The target is an antibiotic biosynthesis monooxygenase from Verrucomicrobiaceae.

Target sequence: MISLLITVEVDPTRVDEFIAYITEEAADARTKEPGCRRFEISQSIDTPNHFSLAEAYDDLEALEAHRNTPHFILFKERASNGLILNKTAILGNIIDS

Starting antibody Fv, with its heavy chain (HC) and light chain (LC) each numbered sequentially: VH: EVQLVESGGGLVQPGGSLRLSCAASGFGIRAYGMHWVRQAPGKGLEWVASISYLFAEKSYADSVKGRFTISADTSKNTAYLQMNSLRAEDTAVYYCARDNQNSLDYWGQGTLVTVSS VL: DIQMTQSPSSLSASVGDRVTITCRASQSTSSNLAWYQQKPGKAPKLLIYSTSTLQSGVPSRFSGSRSGTDFTLTISSLQPEDFATYYCQQSSYSIYTFGQGTKVEIK

All structures and outcomes here were computed, not measured, with each effect judged by comparing predicted interfaces.

## Variant 1: HC Asn102→Tyr

HC Asn102→Tyr, in CDR-H3, was predicted to strengthen binding. The asparagine had hydrogen-bonded to target Asn86, whereas the tyrosine packed against Thr88 on the same strand. CDR-H2 also shifted, gaining contacts with target Ala89 and Lys76 and losing those with Leu4, Ile6 and Glu64, so the benefit may not have been purely local. This became the working design.

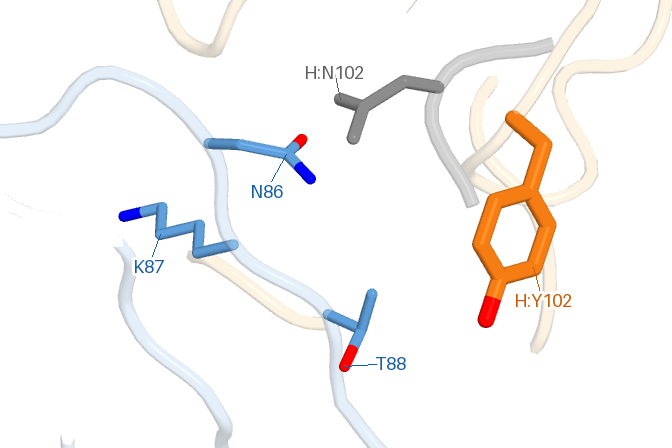
HC Asn102→Tyr beside target Asn86, Lys87 and Thr88, with the old side chain in gray, the new one in orange and target residues in blue. Dashes in these pictures mark polar contacts in a single prediction; the description keeps to bonds found in a majority of the models.

## Variant 2: HC Tyr53→Val

HC Tyr53→Val, in CDR-H2, ranked lower than the working design. The tyrosine had lain against target Arg67 and Leu91, with its backbone hydrogen-bonded to Arg67. The variant could not be placed confidently on the target, perhaps because valine is too short to cover that surface.

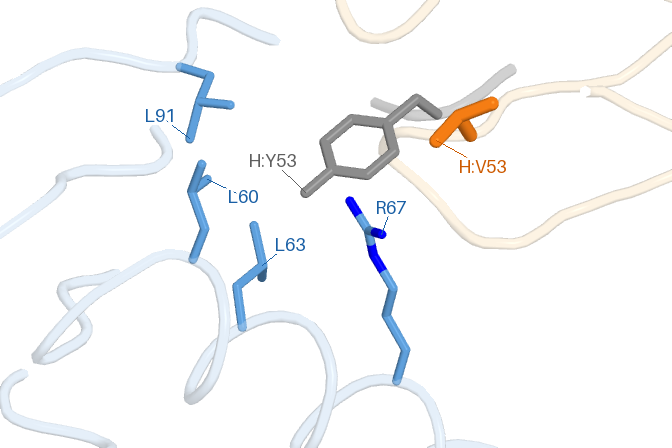
HC Tyr53→Val near target Leu60, Leu63, Arg67 and Leu91.

## Variant 3: HC Leu54→Phe, LC Tyr93→Trp

Together, HC Leu54→Phe and LC Tyr93→Trp were expected to hurt badly. HC Leu54 had packed on target Ala89, while LC Tyr93, in CDR-L3, only grazed Ile84 and Leu85. Both substitutions added bulk and either could have caused crowding, but no reliable complex emerged to show which.

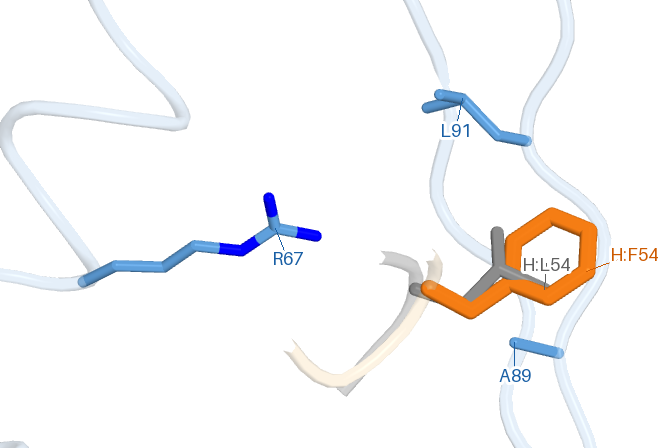
HC Leu54→Phe near target Arg67, Ala89 and Leu91.

## Variant 4: HC Tyr53→Ala

HC Tyr53→Ala scored far below the working design, and its binding mode was uncertain. Alanine could in principle keep the backbone hydrogen bond to target Arg67, so the likelier cause was losing the ring's packing against Arg67 and Leu91.

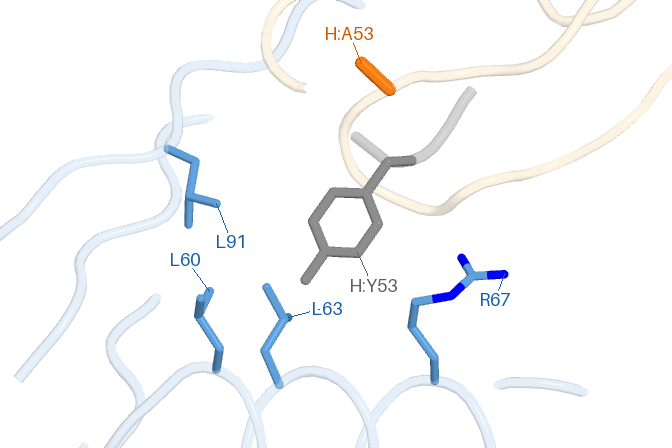
HC Tyr53→Ala near target Leu60, Leu63, Arg67 and Leu91.

## Variant 5: HC Phe55→Ala

HC Phe55→Ala, also in CDR-H2, was predicted to weaken binding greatly. The phenyl ring had rested along the target strand at Lys87, Thr88 and Ala89. A methyl group would leave most of that stretch uncovered, which may explain why no credible pose was found.

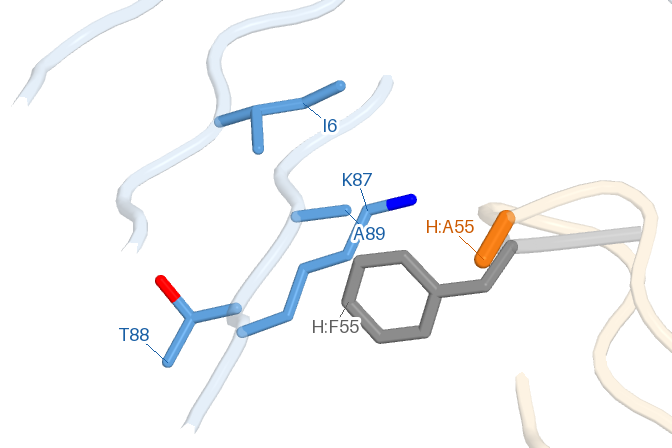
HC Phe55→Ala near target Ile6, Lys87, Thr88 and Ala89.

## Variant 6: HC Leu54→Ile, HC Tyr102→Asn

Combining HC Leu54→Ile with HC Tyr102→Asn was predicted to boost binding. Where the leucine had packed only on target Ala89, the isoleucine reached Leu4, Ala89 and Leu91, a hydrophobic strand surface that its branched shape seemed to suit. The restored asparagine traded packing on target Thr88 for a hydrogen bond to the Lys87 backbone. HC Tyr53 gained contacts with target Leu63 and Glu64, while HC Glu57 lost its salt bridge to Lys76.

This became the working design. It differed from the start only by HC Ile54, which therefore accounted for the net gain so far.

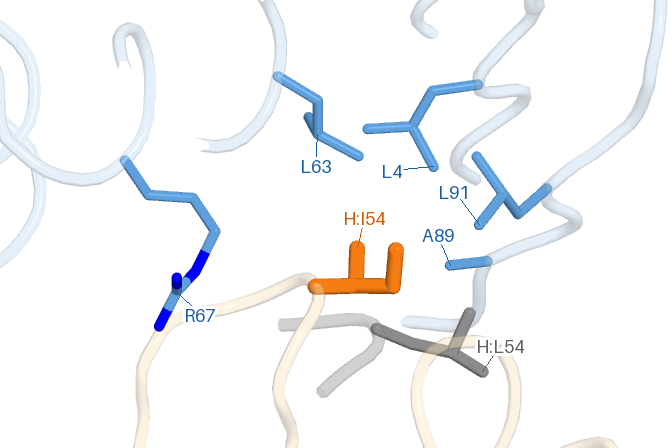
HC Leu54→Ile among target Leu4, Leu63, Arg67, Ala89 and Leu91.

## Variant 7: HC Phe55→Ser, LC Ser91→Pro

The pair HC Phe55→Ser and LC Ser91→Pro ranked far lower. HC Phe55 had been covering target Ile6 and Lys87 through Ala89, while LC Ser91 sat at the fringe of Leu85 and Asn86. No dependable pose resulted. Losing the ring was a plausible cause, though proline might also have distorted CDR-L3.

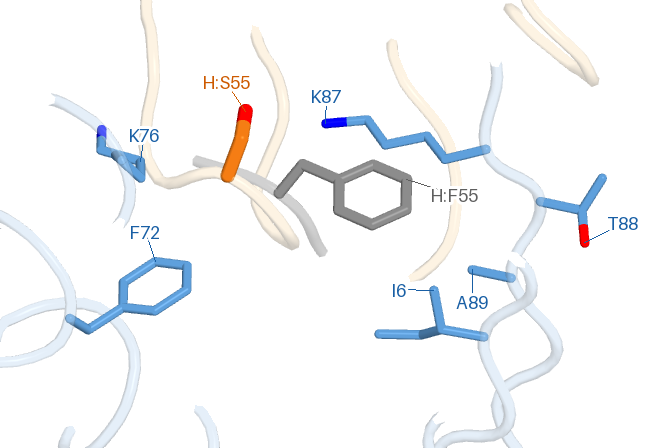
HC Phe55→Ser near target Ile6, Phe72, Lys76 and Lys87 through Ala89.

## Variant 8: HC Phe55→Val

On its own, HC Phe55→Val was predicted to diminish binding sharply, and the complex could not be modelled with confidence. Valine is hydrophobic, but it probably lacked the reach and flat face needed to span target Ile6 and the Lys87 to Ala89 strand.

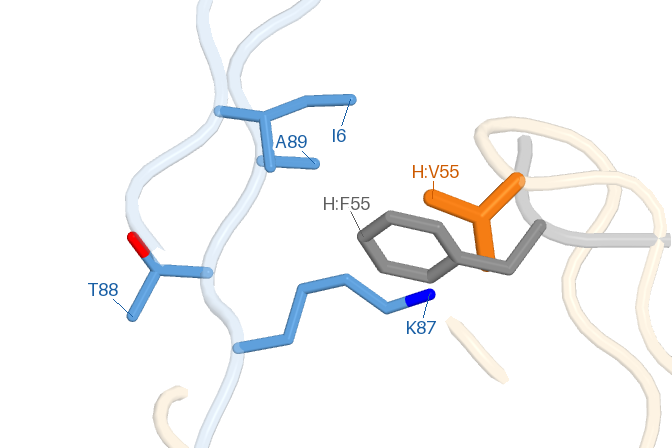
HC Phe55→Val near target Ile6, Lys87, Thr88 and Ala89.

## Variant 9: HC Tyr53→Asp

HC Tyr53→Asp scored well below the working design. The aspartate kept the backbone hydrogen bond to target Arg67 and added a salt bridge to it, but gave up the ring's packing on Leu63 and Arg67 and the hydrogen bond to Glu64. Contacts with target Leu91 and Gly82 were lost elsewhere. A charge pair apparently could not replace broad coverage of this helix, and nearby Glu64 may have repelled the carboxylate.

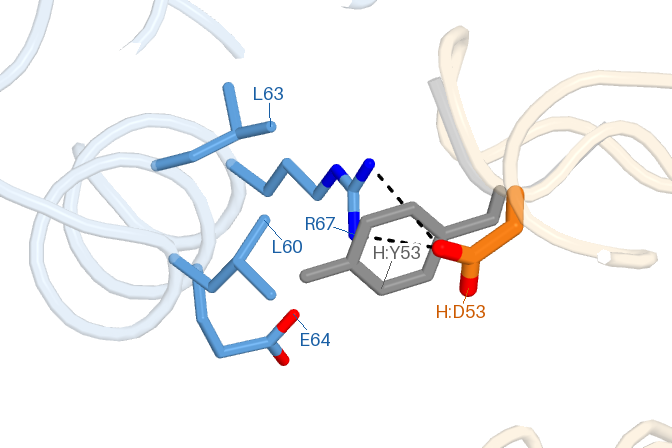
HC Tyr53→Asp beside target Leu60, Leu63, Glu64 and Arg67.

## Variant 10: HC Tyr53→Trp, HC Ala56→Asn, LC Tyr93→Arg

HC Tyr53→Trp, HC Ala56→Asn and LC Tyr93→Arg were jointly expected to help. The larger tryptophan ring kept the tyrosine's contacts and added packing on target Glu64. HC Asn56 retained alanine's backbone bond to target Lys76, and also packed on Arg67 and hydrogen-bonded to its backbone.

LC Arg93 no longer touched target Ile84 but preserved the backbone pairing with Leu85. Its long, charged side chain added a hydrogen bond to the Gly82 backbone and a salt bridge to Asp11, although that bridge was absent from later models. All three substitutions entered the working design, their individual contributions unresolved.

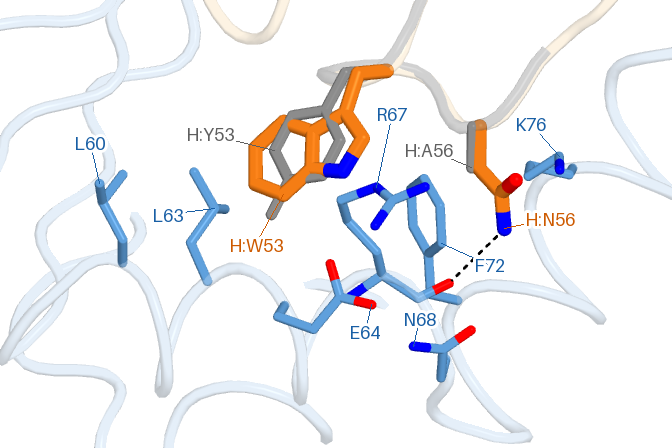
HC Tyr53→Trp and HC Ala56→Asn beside target Leu63, Glu64, Arg67, Asn68, Phe72 and Lys76.

## Variant 11: LC Ser92→Tyr

With LC Ser92→Tyr, in CDR-L3, the design ranked higher. The serine had only brushed target Leu85 and Asn86, whereas the tyrosine packed on Leu85. Covering that nonpolar side chain probably explained the gain, as no other contacts changed. The substitution was carried forward.

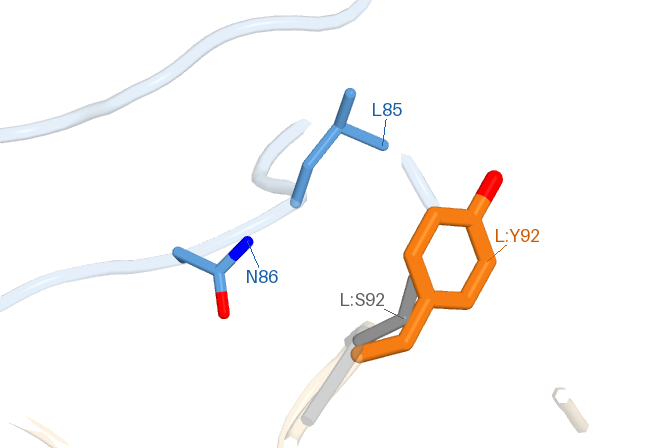
LC Ser92→Tyr beside target Leu85 and Asn86.

## Variant 12: HC Trp53→Tyr, HC Ile54→Leu

The reversions HC Trp53→Tyr and HC Ile54→Leu were predicted to weaken binding. Tyrosine kept the contacts with target Glu64 and Arg67 but lost Leu63, and leucine stayed on target Leu4 while exchanging Ala89 for Leu91. Tryptophan and isoleucine seemed the better-fitting pair and were retained, though this comparison could not separate them.

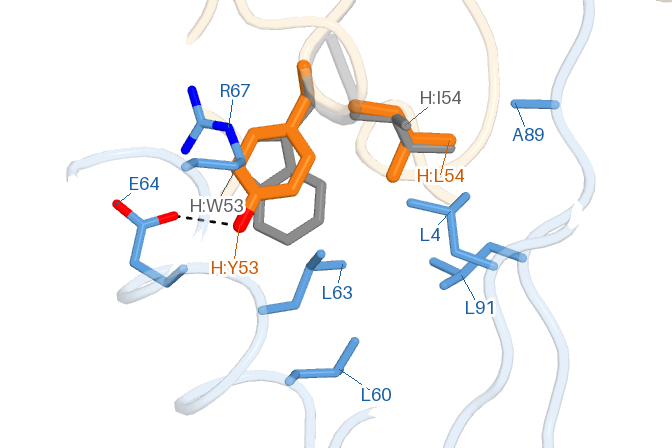
HC Trp53→Tyr and HC Ile54→Leu near target Leu4, Leu63, Glu64, Arg67, Ala89 and Leu91.

## Variant 13: HC Asn56→Val, LC Ser30→Thr, LC Ser94→Ala

HC Asn56→Val, LC Ser30→Thr and LC Ser94→Ala left predicted binding essentially unchanged. The valine replaced a hydrogen bond to the target Arg67 backbone with packing on Arg67, Phe72 and Lys76. In CDR-L1, the threonine kept the bond to target Asn86 but traded the one to Glu9 for packing on Glu9 and Leu85. LC position 94 stayed peripheral, and HC Trp53 lost touch with target Glu64. Gains and losses may have cancelled, and the working design stayed as it was.

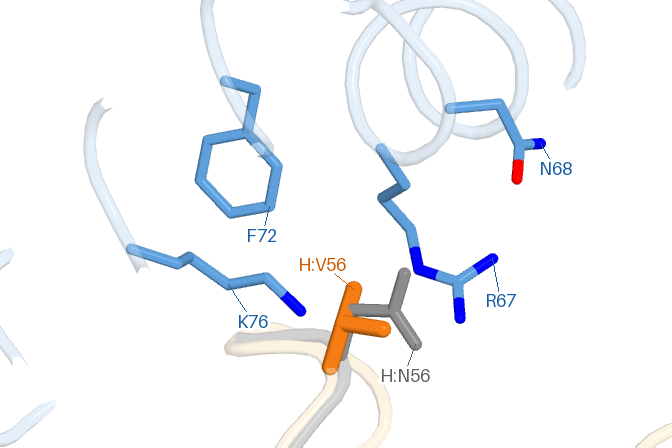
HC Asn56→Val beside target Arg67, Asn68, Phe72 and Lys76.

## Variant 14: HC Phe55→Val, HC Gln101→Asn, LC Ser91→Gly

A large drop in predicted binding followed HC Phe55→Val, HC Gln101→Asn and LC Ser91→Gly, and the pose was unreliable. HC Gln101 had scarcely met target Thr88, but LC Ser91 had been hydrogen-bonded to Asn86, which a glycine lacking the hydroxyl might not sustain. Valine at HC position 55 had already been very costly alone, so it may have been sufficient here.

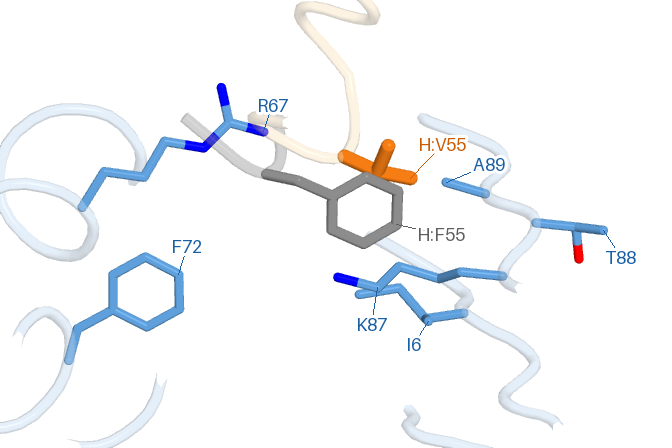
HC Phe55→Val near target Ile6, Arg67, Phe72 and Lys87 through Ala89.

## Variant 15: HC Ile54→His, LC Asn32→Leu, LC Arg93→Lys

HC Ile54→His, LC Asn32→Leu and LC Arg93→Lys together ranked far lower, with no trustworthy complex. Histidine brought a polar ring to the site on target Leu4 and Ala89. Leucine could not reproduce the LC Asn32 hydrogen bond to target Asn86, and lysine might not have matched arginine's hold on the Gly82 backbone. Any of these could have contributed.

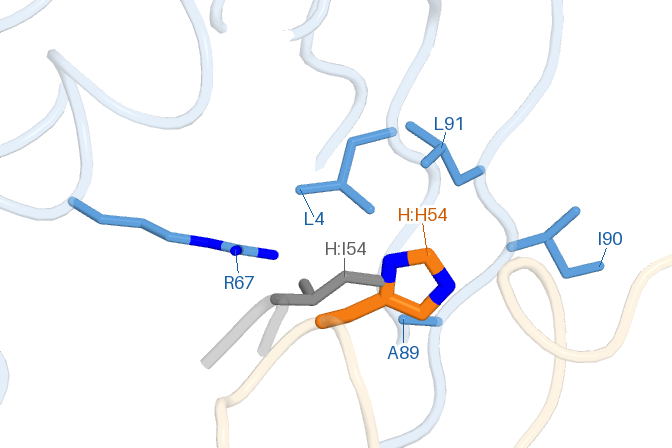
HC Ile54→His near target Leu4, Arg67, Ala89, Ile90 and Leu91.

## Variant 16: HC Asn102→Phe

HC Asn102→Phe was expected to hurt considerably. The ring packed on target Thr88 at the cost of the hydrogen bond to the Lys87 backbone. HC Gln101 gained contacts with target Thr88 and Ala89, but the HC Ala31 contact with Leu91 disappeared, as did the bonds from LC Ser30 to Glu9 and LC Ser91 to Asn86. Tyrosine had packed similarly and helped in variant 1, so ring packing alone did not explain the result. The missing hydroxyl or the changed surrounding residues may have mattered.

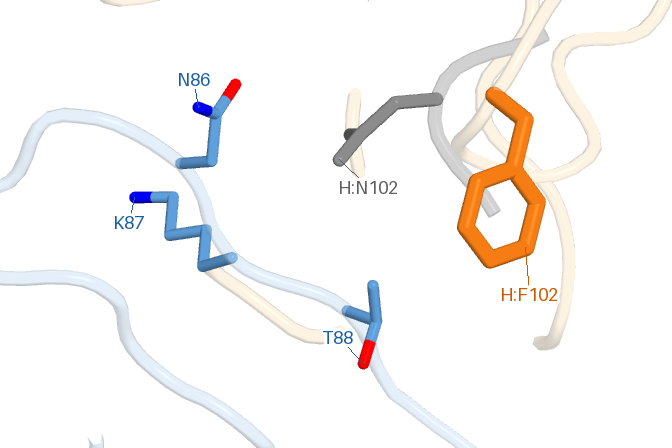
HC Asn102→Phe beside target Asn86, Lys87 and Thr88.

## Final design

Variant 11 was the best overall, scoring far above the start with a confidently predicted interface. It carried HC Tyr53→Trp, HC Leu54→Ile, HC Ala56→Asn, LC Ser92→Tyr and LC Tyr93→Arg.

Final sequence: VH: EVQLVESGGGLVQPGGSLRLSCAASGFGIRAYGMHWVRQAPGKGLEWVASISWIFNEKSYADSVKGRFTISADTSKNTAYLQMNSLRAEDTAVYYCARDNQNSLDYWGQGTLVTVSS VL: DIQMTQSPSSLSASVGDRVTITCRASQSTSSNLAWYQQKPGKAPKLLIYSTSTLQSGVPSRFSGSRSGTDFTLTISSLQPEDFATYYCQQSYRSIYTFGQGTKVEIK

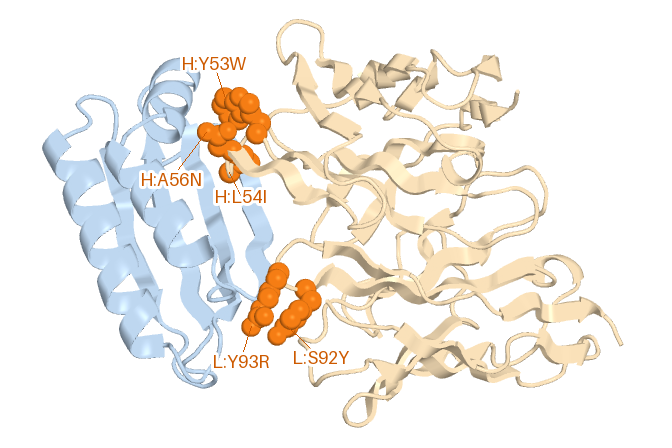
The final complex, with the target in pale blue, the binder in pale orange and side chains that differ from the start as orange spheres.

## What the predictions favored

The predictions favored a CDR-H2 core with a large aromatic at HC position 53 against target Leu63, Glu64 and Arg67, isoleucine at HC 54 on Leu4 and Ala89, and phenylalanine at HC 55 across Ile6 and Lys87 to Ala89. HC 56 appeared more tolerant of side-chain chemistry.

Around that core, the best model had HC Glu57 paired with target Lys87, HC Asn102 bonded to the Lys87 backbone, and LC Ser30, Asn32 and Ser91 all bonded to target Asn86. An aromatic at LC 92 was favored over target Leu85, and arginine at LC 93, reaching the Gly82 backbone, belonged to a favorable combination.

The clearest things to avoid were small or acidic residues at HC 53, small residues at HC 55, and phenylalanine at HC 102 in the final background. Rings at HC 54 also fared poorly, though they were only tried alongside other substitutions.